The target, an acyl-CoA thioesterase from Alphaproteobacteria: MTALATSFETAFLHTQAVEEDDIDFMGHVNNLVYLRWAGEMAERHWQAVASDDLQAAGLWVVLRHEIDYLRELKRGEEVELRTWVDPVKGVRCPRHVDIRKAGADKPSARVLTTWTFIDAETHRPKRLPPEMKALFGM

The starting design, an 86-residue minibinder: LNWKPEVLDALRDPDGEKFVIEDIIQNKDVTLFIVENEDGKQLEVPYEELSNFKLLKKFEDFDPKLDKDEEIMNAYVLVLREKLKQ

Structure prediction before any mutation:
């Protein structure tokens, strides 16, 4: 049984290297790259835990990003990306992504993204199905 | 304002027209709300003018079993489709 990603300690983890295309003219990771990584983490996690039926039934849409840029990441560094979700209320699902240099005690960026789920065919907003509530600790 | 505006909150303007907040743009001098109606008409509403709008529904309280206003639903769909493309 896959553990729920409901805290930093139980987060869904991915590691990757900083790529040359991630680097701006200053030699540091471009600020927009952090948001791209956060979206990729949400997708990886969803694909890892959602049944084929859930993936066919709906789509996730971003309503809001909030990001803190705390510490720079540089060429060649290994990056730990952690994502977890807060308890869902109604139609909003808050998702955290912590981005840090591998082994660091402190993050380089923290992302909080508010997602909502929509019907795949009508694009109407919908409340989360019961199995998704179980995945998010509702 | 006695409530916190958020994306997808549903509003009614002084003329009775229904809108949904699509985006909130904030800089050091100004907060602007981009609102959209069921036909895709967009308005930029400054923070000071948002008090002239009536809050119809917080998106967090939306329930498809209870909320049957098709003008608001159509506006939701337009806004969500635009955000999906991002």
């Amino acid at each position: 049984m896959t553990a729920l990603a409901t805290s930093f300690e139980t987060a869904f983890l991915h590691t990757q290297a900083v790529e040359e295309d991630d680097i701006d003219f200053m030699g540091h990771v471009n600020n927009l790259v952090y948001l791209r990584w956060a979206g990729e983490m949400a997708e990886r996690h969803w694909q890892a835990v959602a049944s084929d039926d859930l993936q066919a039934a709906g789509l996730w849409v971003v309503l809001r990003h909030e990001i803190d840029y705390l510490r720079e990441l540089k060429r060649g560094e290994e990056v730990e990306l952690r994502t977890w979700v807060d308890p869902v209320k109604g139609v909003r699902c808050p998702r955290h992504v912590d981005i840090r240099k591998a082994g660091a005690d402190k993050p380089s960026a923290r992302v909080l993204t508010t997602w909502t789920f929509i019907d795949a065919e009508t694009h109407r907003p919908k409340r989360l199905p019961p199995e998704m509530k179980a995945l998010f600790g509702m | 304002l006695n409530w916190k505006p958020e994306v997808l909150d549903a509003l009614r303007d002084p003329d009775g027209e229904k809108f949904v907040i699509e985006d909130i743009i904030q800089n050091k001098d100004v907060t602007l709300f981009i609102v959209e109606n069921e036909d895709g008409k967009q308005l930029e509403v400054p923070y000071e003018e948002l008090s002239n709008f009536k809050l119809l529904k917080k998106f967090e309280d939306f329930d498809p079993k209870l909320d049957k206003d098709e003008e608001i639903m159509n506006a939701y769909v337009l806004v969500l489709r635009e955000k999906l493309k991002q």

The target site combined a hydrophobic patch (V61, L63, V91, I118 and P125) with a positive rim (R64, R92, R124 and R127). The binder covered the patch with loop residue F59 and its second helix, while its E6, E60 and E70 formed salt bridges to the rim.

All structures and binding effects here were predicted by computer, not measured. Each design was built from, and compared with, the best one so far, the incumbent.

## Design 1: I34L, P64E, L80I

The binder replacements were I to L at position 34, P to E at 64 and L to I at 80. I34 had no steady target contact, P64 rested on target R127, and L80 covered target V61, I118 and P125.

In silico, affinity improved over the start, making this the incumbent. I80 kept target I118 and P125, while E64 only grazed target residues 125 to 127. Binder V7 gained contact with target R64 and binder K83 hydrogen-bonded to target L63's backbone, though binder L84 left target L59. Extra negative charge may have suited the rim, but no replacement was isolated.

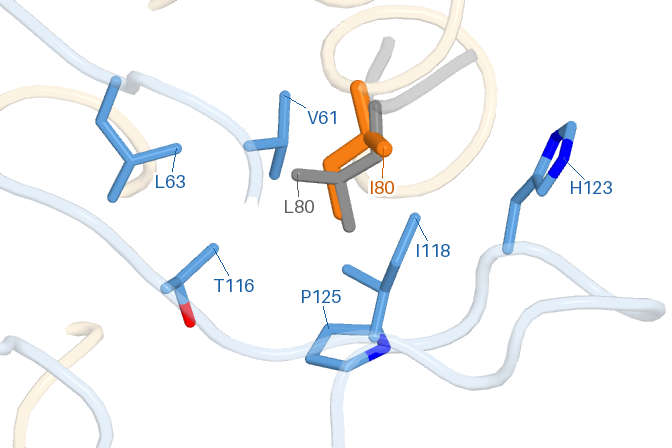
L to I at position 80, old side chain gray and new orange, with target residues including I118 and P125 in blue. The close-ups each come from a single predicted structure, whose polar contacts are dashed; a bond that most other predictions lack is treated as absent in the text.

## Design 2: S51D

S to D at position 51 changed a first-helix residue with no steady target contact.

In the model, this rendered the binder stickier, and D51 was kept. It made no lasting contact either, but binder D63 met target R127 and binder F62 left target V91. Long-range attraction to the positive site is a possible explanation.

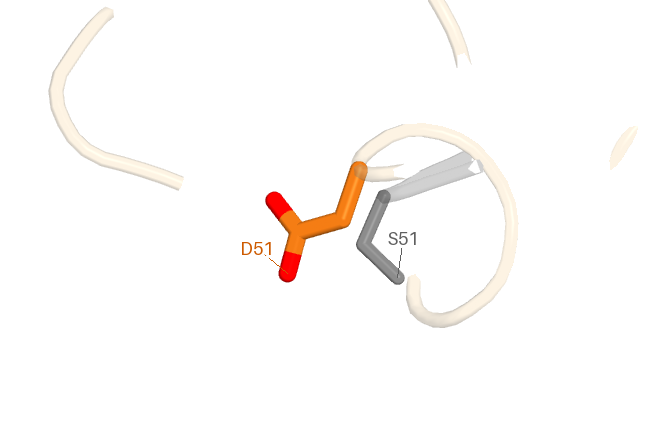
S to D at position 51, with no target residue close enough to draw.

## Design 3: V7M, F62Q, I80Q

Next came V to M at position 7, F to Q at 62 and I to Q at 80. V7 touched target L63 and R92, F62 target P125, and I80 target I118 and P125.

The binder was predicted to hold far less tightly, with no reliable placement on the target. Polar glutamines may have been poor partners for the hydrophobic patch.

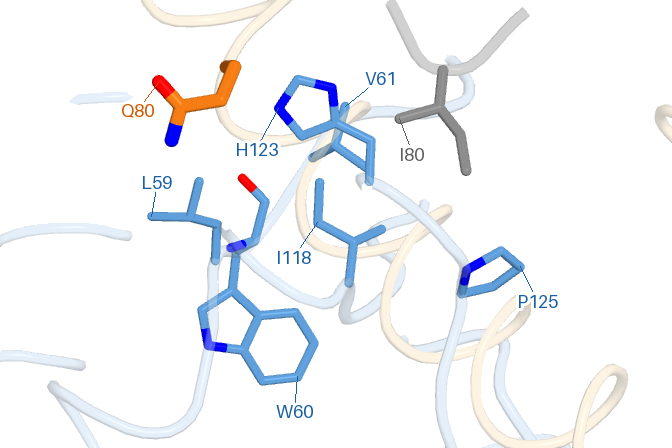
I to Q at position 80, overlaid on the incumbent's pose near target I118 and P125.

## Design 4: E60N, F62Y, L84F

This design combined E to N at position 60, F to Y at 62 and L to F at 84. E60 touched target K89, salt-bridged target R92 and shared a backbone hydrogen bond with target V91. F62 lay against target P125, and L84 against target V61 and H123.

Computed affinity fell far below the incumbent's, and no dependable pose emerged. Lost charge, added bulk or both could have been responsible.

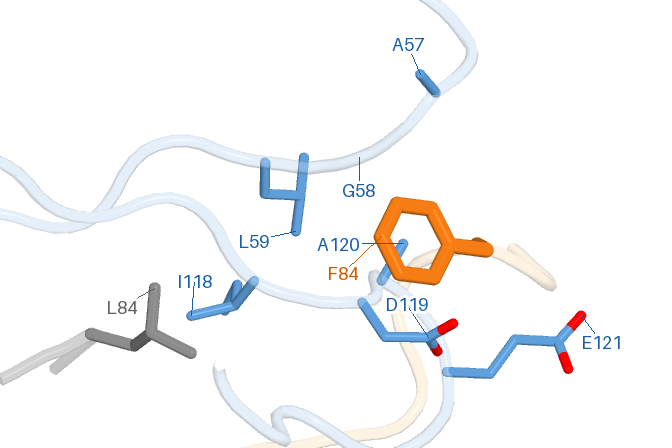
L to F at position 84, overlaid on the incumbent's pose near target L59 and I118.

## Design 5: E70D

E to D at position 70 altered the second helix's salt bridge to target R124.

The modelled binder became far less sticky and found no convincing pose. Aspartate has glutamate's charge but is one carbon shorter, so reach probably mattered.

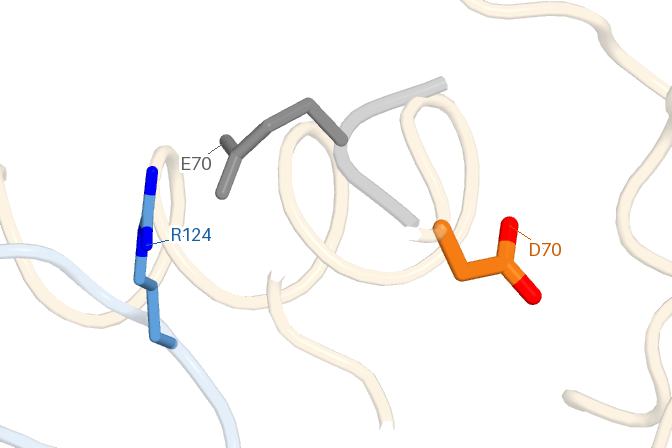
E to D at position 70, overlaid on the incumbent's pose beside target R124.

## Design 6: E60D

E to D at position 60 shortened the loop residue that met target K89, V91 and R92.

By prediction, this left the binder holding far less tightly, its placement uncertain. Since the charge was unchanged, the loop's fit seemed to depend on glutamate's length.

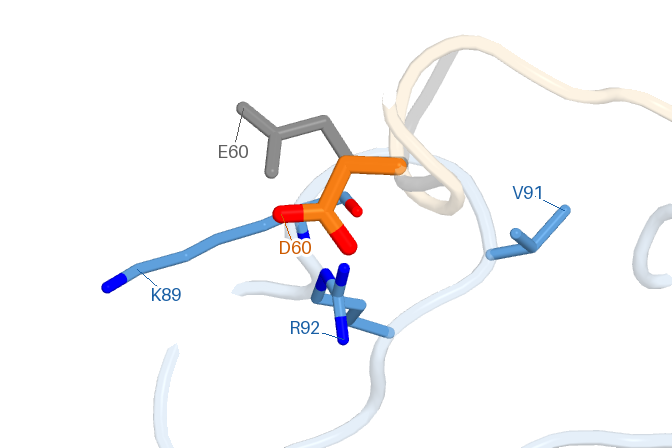
E to D at position 60, overlaid on the incumbent's pose near target K89, V91 and R92.

## Design 7: F59M, E70A, R81V

The replacements were F to M at position 59, E to A at 70 and R to V at 81. F59 nestled among target L63, V91, R92, T116 and P125. E70 paired with target R124, and R81 hydrogen-bonded to target H123.

In silico, affinity declined steeply, with no trustworthy pose. An aromatic ring, a salt bridge and a hydrogen-bonding side chain went together, so the cost could not be divided among them.

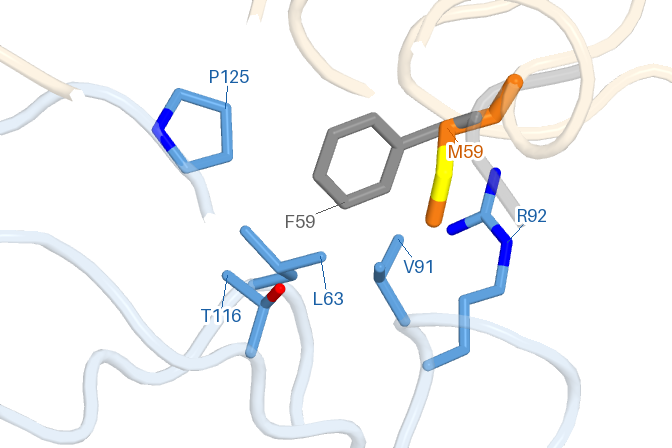
F to M at position 59, overlaid on the incumbent's pose near target L63, V91 and P125.

## Design 8: D9K, F59L

D to K at position 9 accompanied F to L at 59. D9 formed a salt bridge with target R92, which F59 also touched from within the hydrophobic patch.

The pair made the binder far less sticky in the model, and its pose was unresolved. Lysine may have repelled the arginine, and leucine may have underfilled the ring's space.

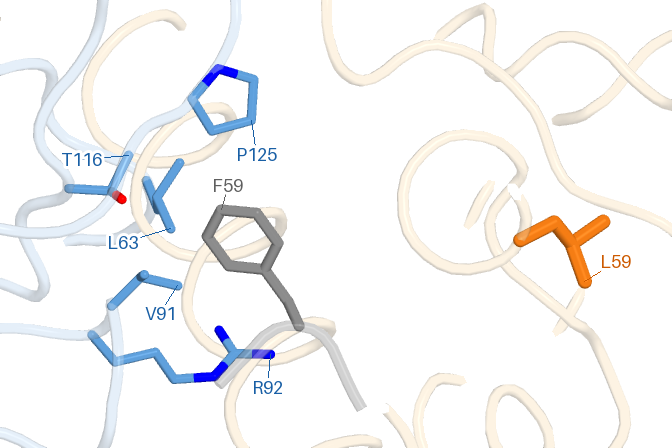
F to L at position 59, overlaid on the incumbent's pose near target L63, R92 and P125.

## Design 9: L8F, N74Q

Here L to F at position 8 joined N to Q at 74. L8, in the first strand, leaned on target L63, while helical N74 had no steady target partner.

Much looser binding was predicted, without a reliable pose. A ring at position 8 might have disturbed the fit around target L63, though Q74 could also have contributed.

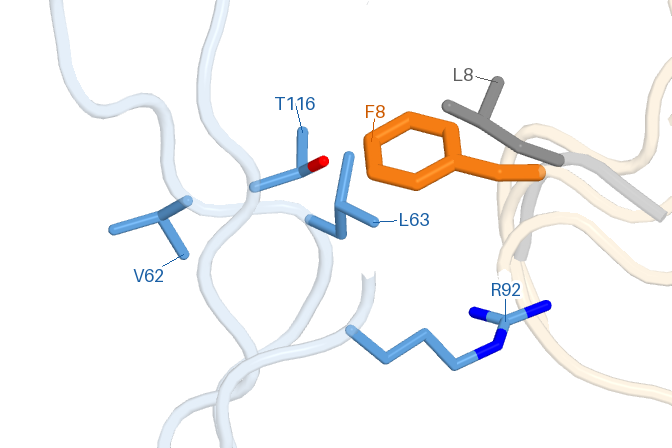
L to F at position 8, overlaid on the incumbent's pose near target L63 and T116.

## Design 10: D23E, I80V, L84Q

This design made D to E at position 23, I to V at 80 and L to Q at 84. D23, in the second strand, salt-bridged target R64. I80 touched target I118 and P125, and L84 target V61 and H123.

Calculated affinity dropped sharply, and no clear pose formed. Smaller valine and polar glutamine plausibly weakened the helix's hydrophobic face, although the longer acid may have mattered too.

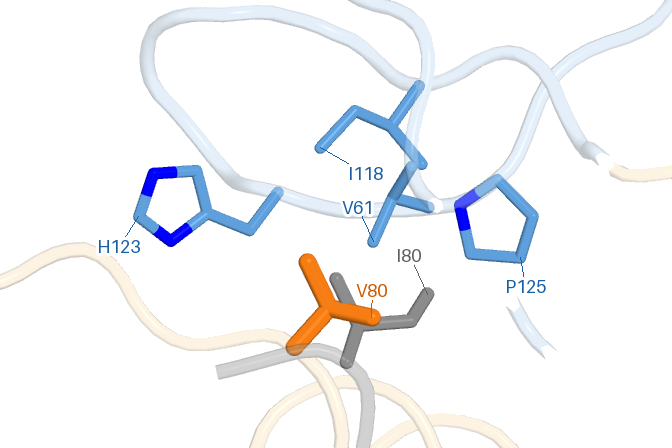
I to V at position 80, overlaid on the incumbent's pose near target I118 and P125.

## Design 11: D23N, K83H

D to N at position 23 came with K to H at 83. D23 paired with target R64, while K83 lay against target L63 and hydrogen-bonded to its backbone.

As modelled, the binder was much less sticky. N23 now sat by target K89 and G90, bonding to the latter's backbone, and H83 touched target L63 without the hydrogen bond. Binder E6 lost target R92, and binder V7 lost target L63. Removing these polar anchors apparently let the binder shift.

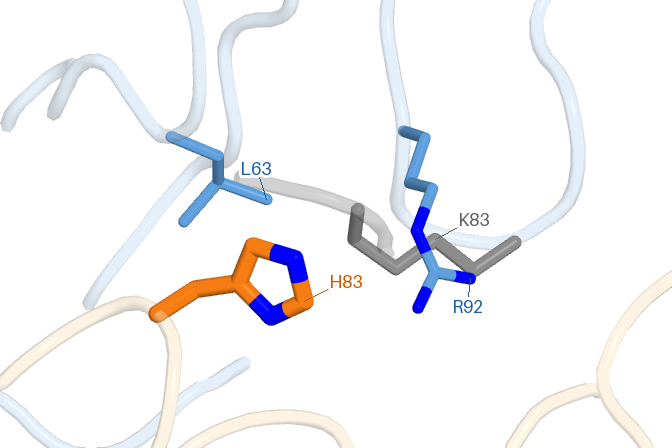
K to H at position 83 near target L63 and R92, with the old binder laid onto the new pose.

## Design 12: L8W

L to W at position 8 enlarged a side chain resting on target L63.

The prediction was for far weaker binding. W8 reached target V61 and T116 as well as L63, while binder F62 gained target V91 and binder I80 gained target H123. However, binder D9 and D23 lost their salt bridges to target R92 and R64, and binder I24 lost its backbone hydrogen bond to target R64. The extra packing seemingly displaced more valuable polar contacts.

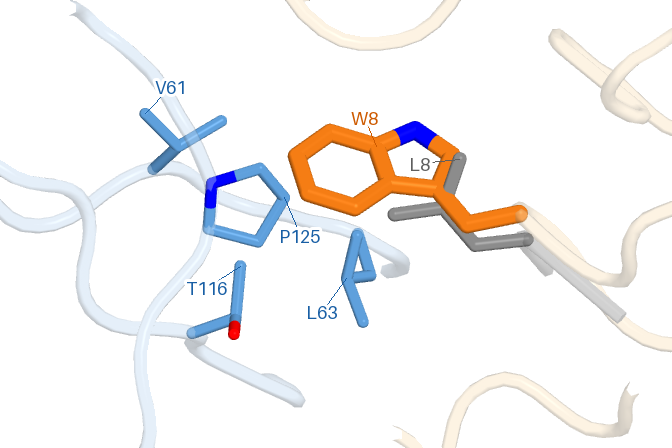
L to W at position 8, with target V61, L63, T116 and P125.

## Design 13: Y76S, R81Y

Y to S at position 76 and R to Y at 81 both changed the second helix. Y76 rested on target P125, and R81 hydrogen-bonded to target H123.

In silico, affinity sank far below the incumbent's, leaving no credible pose. Aromatic rings pack well against proline, so serine may have left a gap, but the effect of Y81 could not be separated.

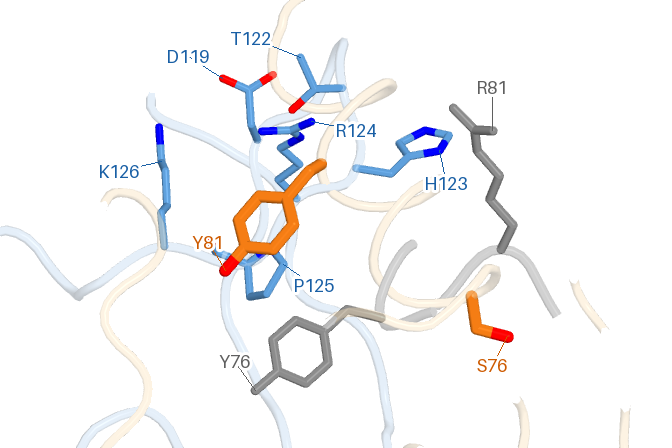
R to Y at position 81 and Y to S at 76, overlaid on the incumbent's pose near target H123 and P125.

## Design 14: P14E, K65E

P to E at position 14 and K to E at 65 changed loop residues without steady target contacts.

Together they rendered the modelled binder stickier, and it became the incumbent. E65 formed a salt bridge with target R127, while E14 found no partner. The new bridge is the most direct explanation, though both replacements made the binder more negative.

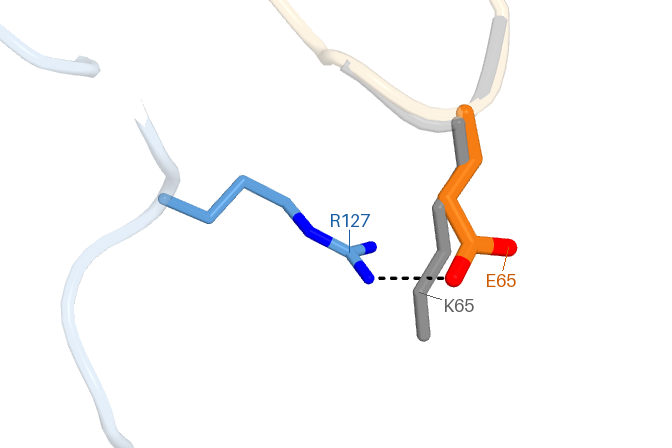
K to E at position 65, beside target R127.

## Design 15: E60A

E to A at position 60 removed the acid from the residue engaging target K89, V91 and R92.

This binder was expected to hold far less tightly. A60 merely brushed target G90, V91 and R92. Binder D9 lost its bridge to target R92, and binder L84 slipped off target I118. Binder K58 no longer sat near the like-charged target R92, but that evidently did not offset losing glutamate's grip.

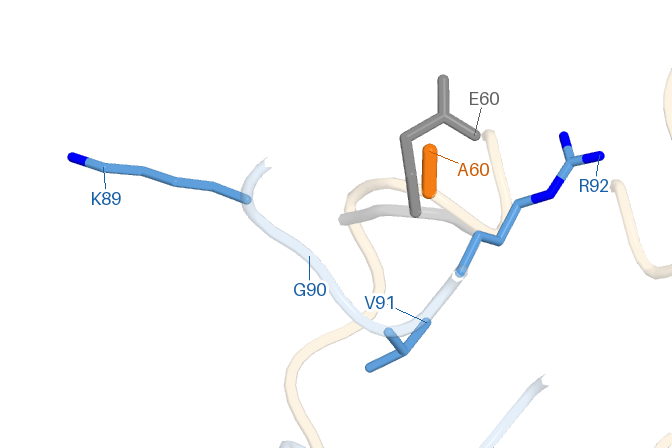
E to A at position 60, with target K89, G90, V91 and R92.

## Design 16: E64W, E70D, V77Q

The replacements were E to W at position 64, E to D at 70 and V to Q at 77. By now E64 lay against target K126 and R127, hydrogen-bonding to the latter's backbone. E70 paired with target R124, and V77 touched target H123 and R124.

Computed affinity declined heavily, with no settled pose. D70 alone had been costly earlier, so this said little about the other replacements.

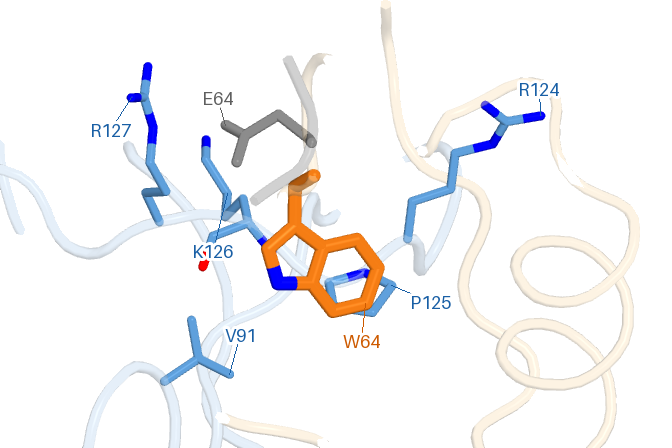
E to W at position 64, overlaid on the incumbent's pose near target K126 and R127.

## Design 17: E60D, E64D, E65N

One loop received E to D at position 60, E to D at 64 and E to N at 65. E60 bridged to target R92, E64 touched target K126 and R127, and E65 bridged to target R127.

Predicted stickiness fell greatly, and the placement was unreliable. The shorter side chains may have missed the rim, although D60 alone could explain the result.

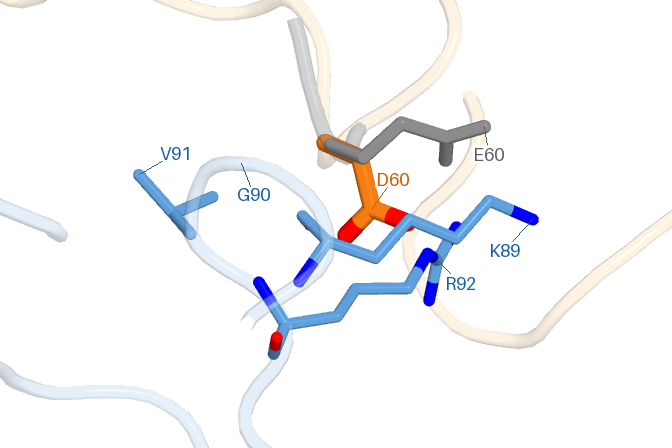
E to D at position 60, overlaid on the incumbent's pose near target K89 and R92.

## Design 18: E60D

E to D at position 60 was tried alone on the current incumbent, where E60 still met target K89, V91 and R92.

The computed binding was far looser. D60 kept the salt bridge to target R92 but lost its packing and the backbone hydrogen bond with target V91, and binder L84 left target I118. Charge alone was apparently not enough.

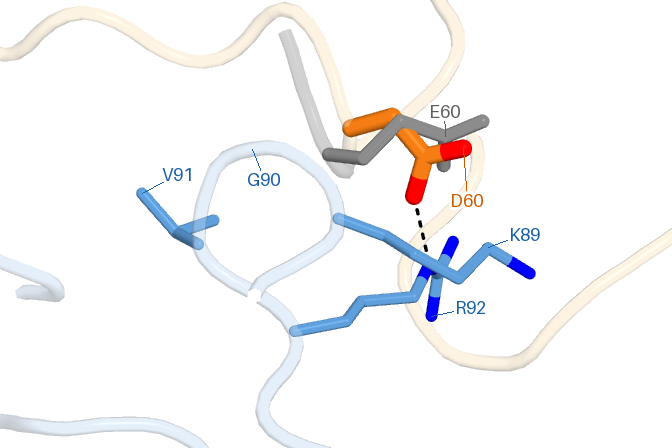
E to D at position 60, with target K89, G90, V91 and R92.

## Design 19: E64P, L84M

E to P at position 64 restored the starting residue, alongside L to M at 84. E64 contacted target K126 and R127, and L84 target V61, I118 and H123.

In silico, affinity fell far below the incumbent's, without a dependable pose. Proline may have constrained the loop and cost its hydrogen bond, or flexible methionine may have fitted less snugly.

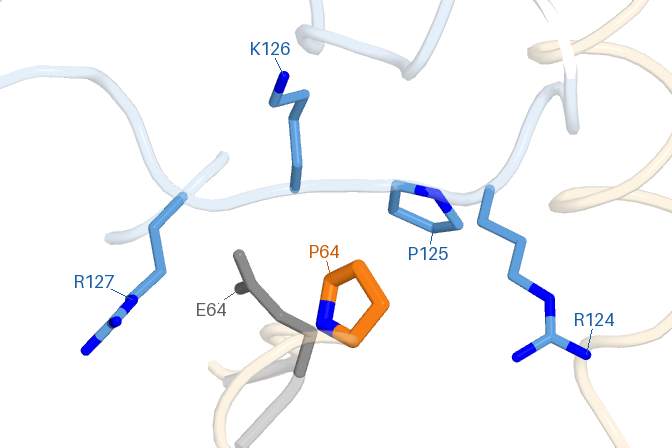
E to P at position 64, overlaid on the incumbent's pose near target K126 and R127.

## What this target wants

Design 14 was the best overall, with a confidently modelled interface and far better predicted binding than the start. It carried I to L at position 34, P to E at 64, L to I at 80, S to D at 51, P to E at 14 and K to E at 65.

Its sequence: LNWKPEVLDALRDEDGEKFVIEDIIQNKDVTLFLVENEDGKQLEVPYEELDNFKLLKKFEDFDEELDKDEEIMNAYVLVIREKLKQ

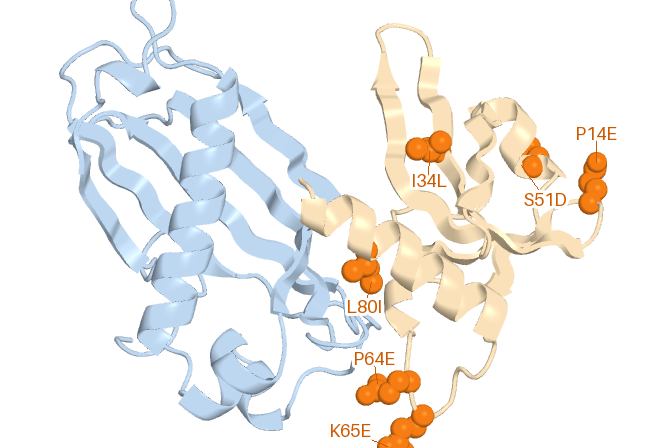
The final complex, target pale blue and binder pale orange, with side chains that differ from the start as orange spheres.

The predictions favored acids facing the target's arginines. The clearest cases were binder E60, against target R92, and binder E70, against target R124, where even aspartate fell short. Binder E6 and D9 also paired with target R92, and the acidic run at binder positions 63 to 65 engaged target R127.

Over the hydrophobic patch, they favored keeping binder V7 and L8, aromatic rings at 59, 62 and 76, and branched hydrophobic side chains at 77, 80 and 84, with binder R81 and K83 supplying hydrogen bonds. Most of these changed only in combination, so their individual importance is less certain.

The predictions argued against shortening the key glutamates, adding bulk at position 8 and, more tentatively, putting polar side chains on the hydrophobic face. The gains came in designs that kept that face hydrophobic and made the binder more negative.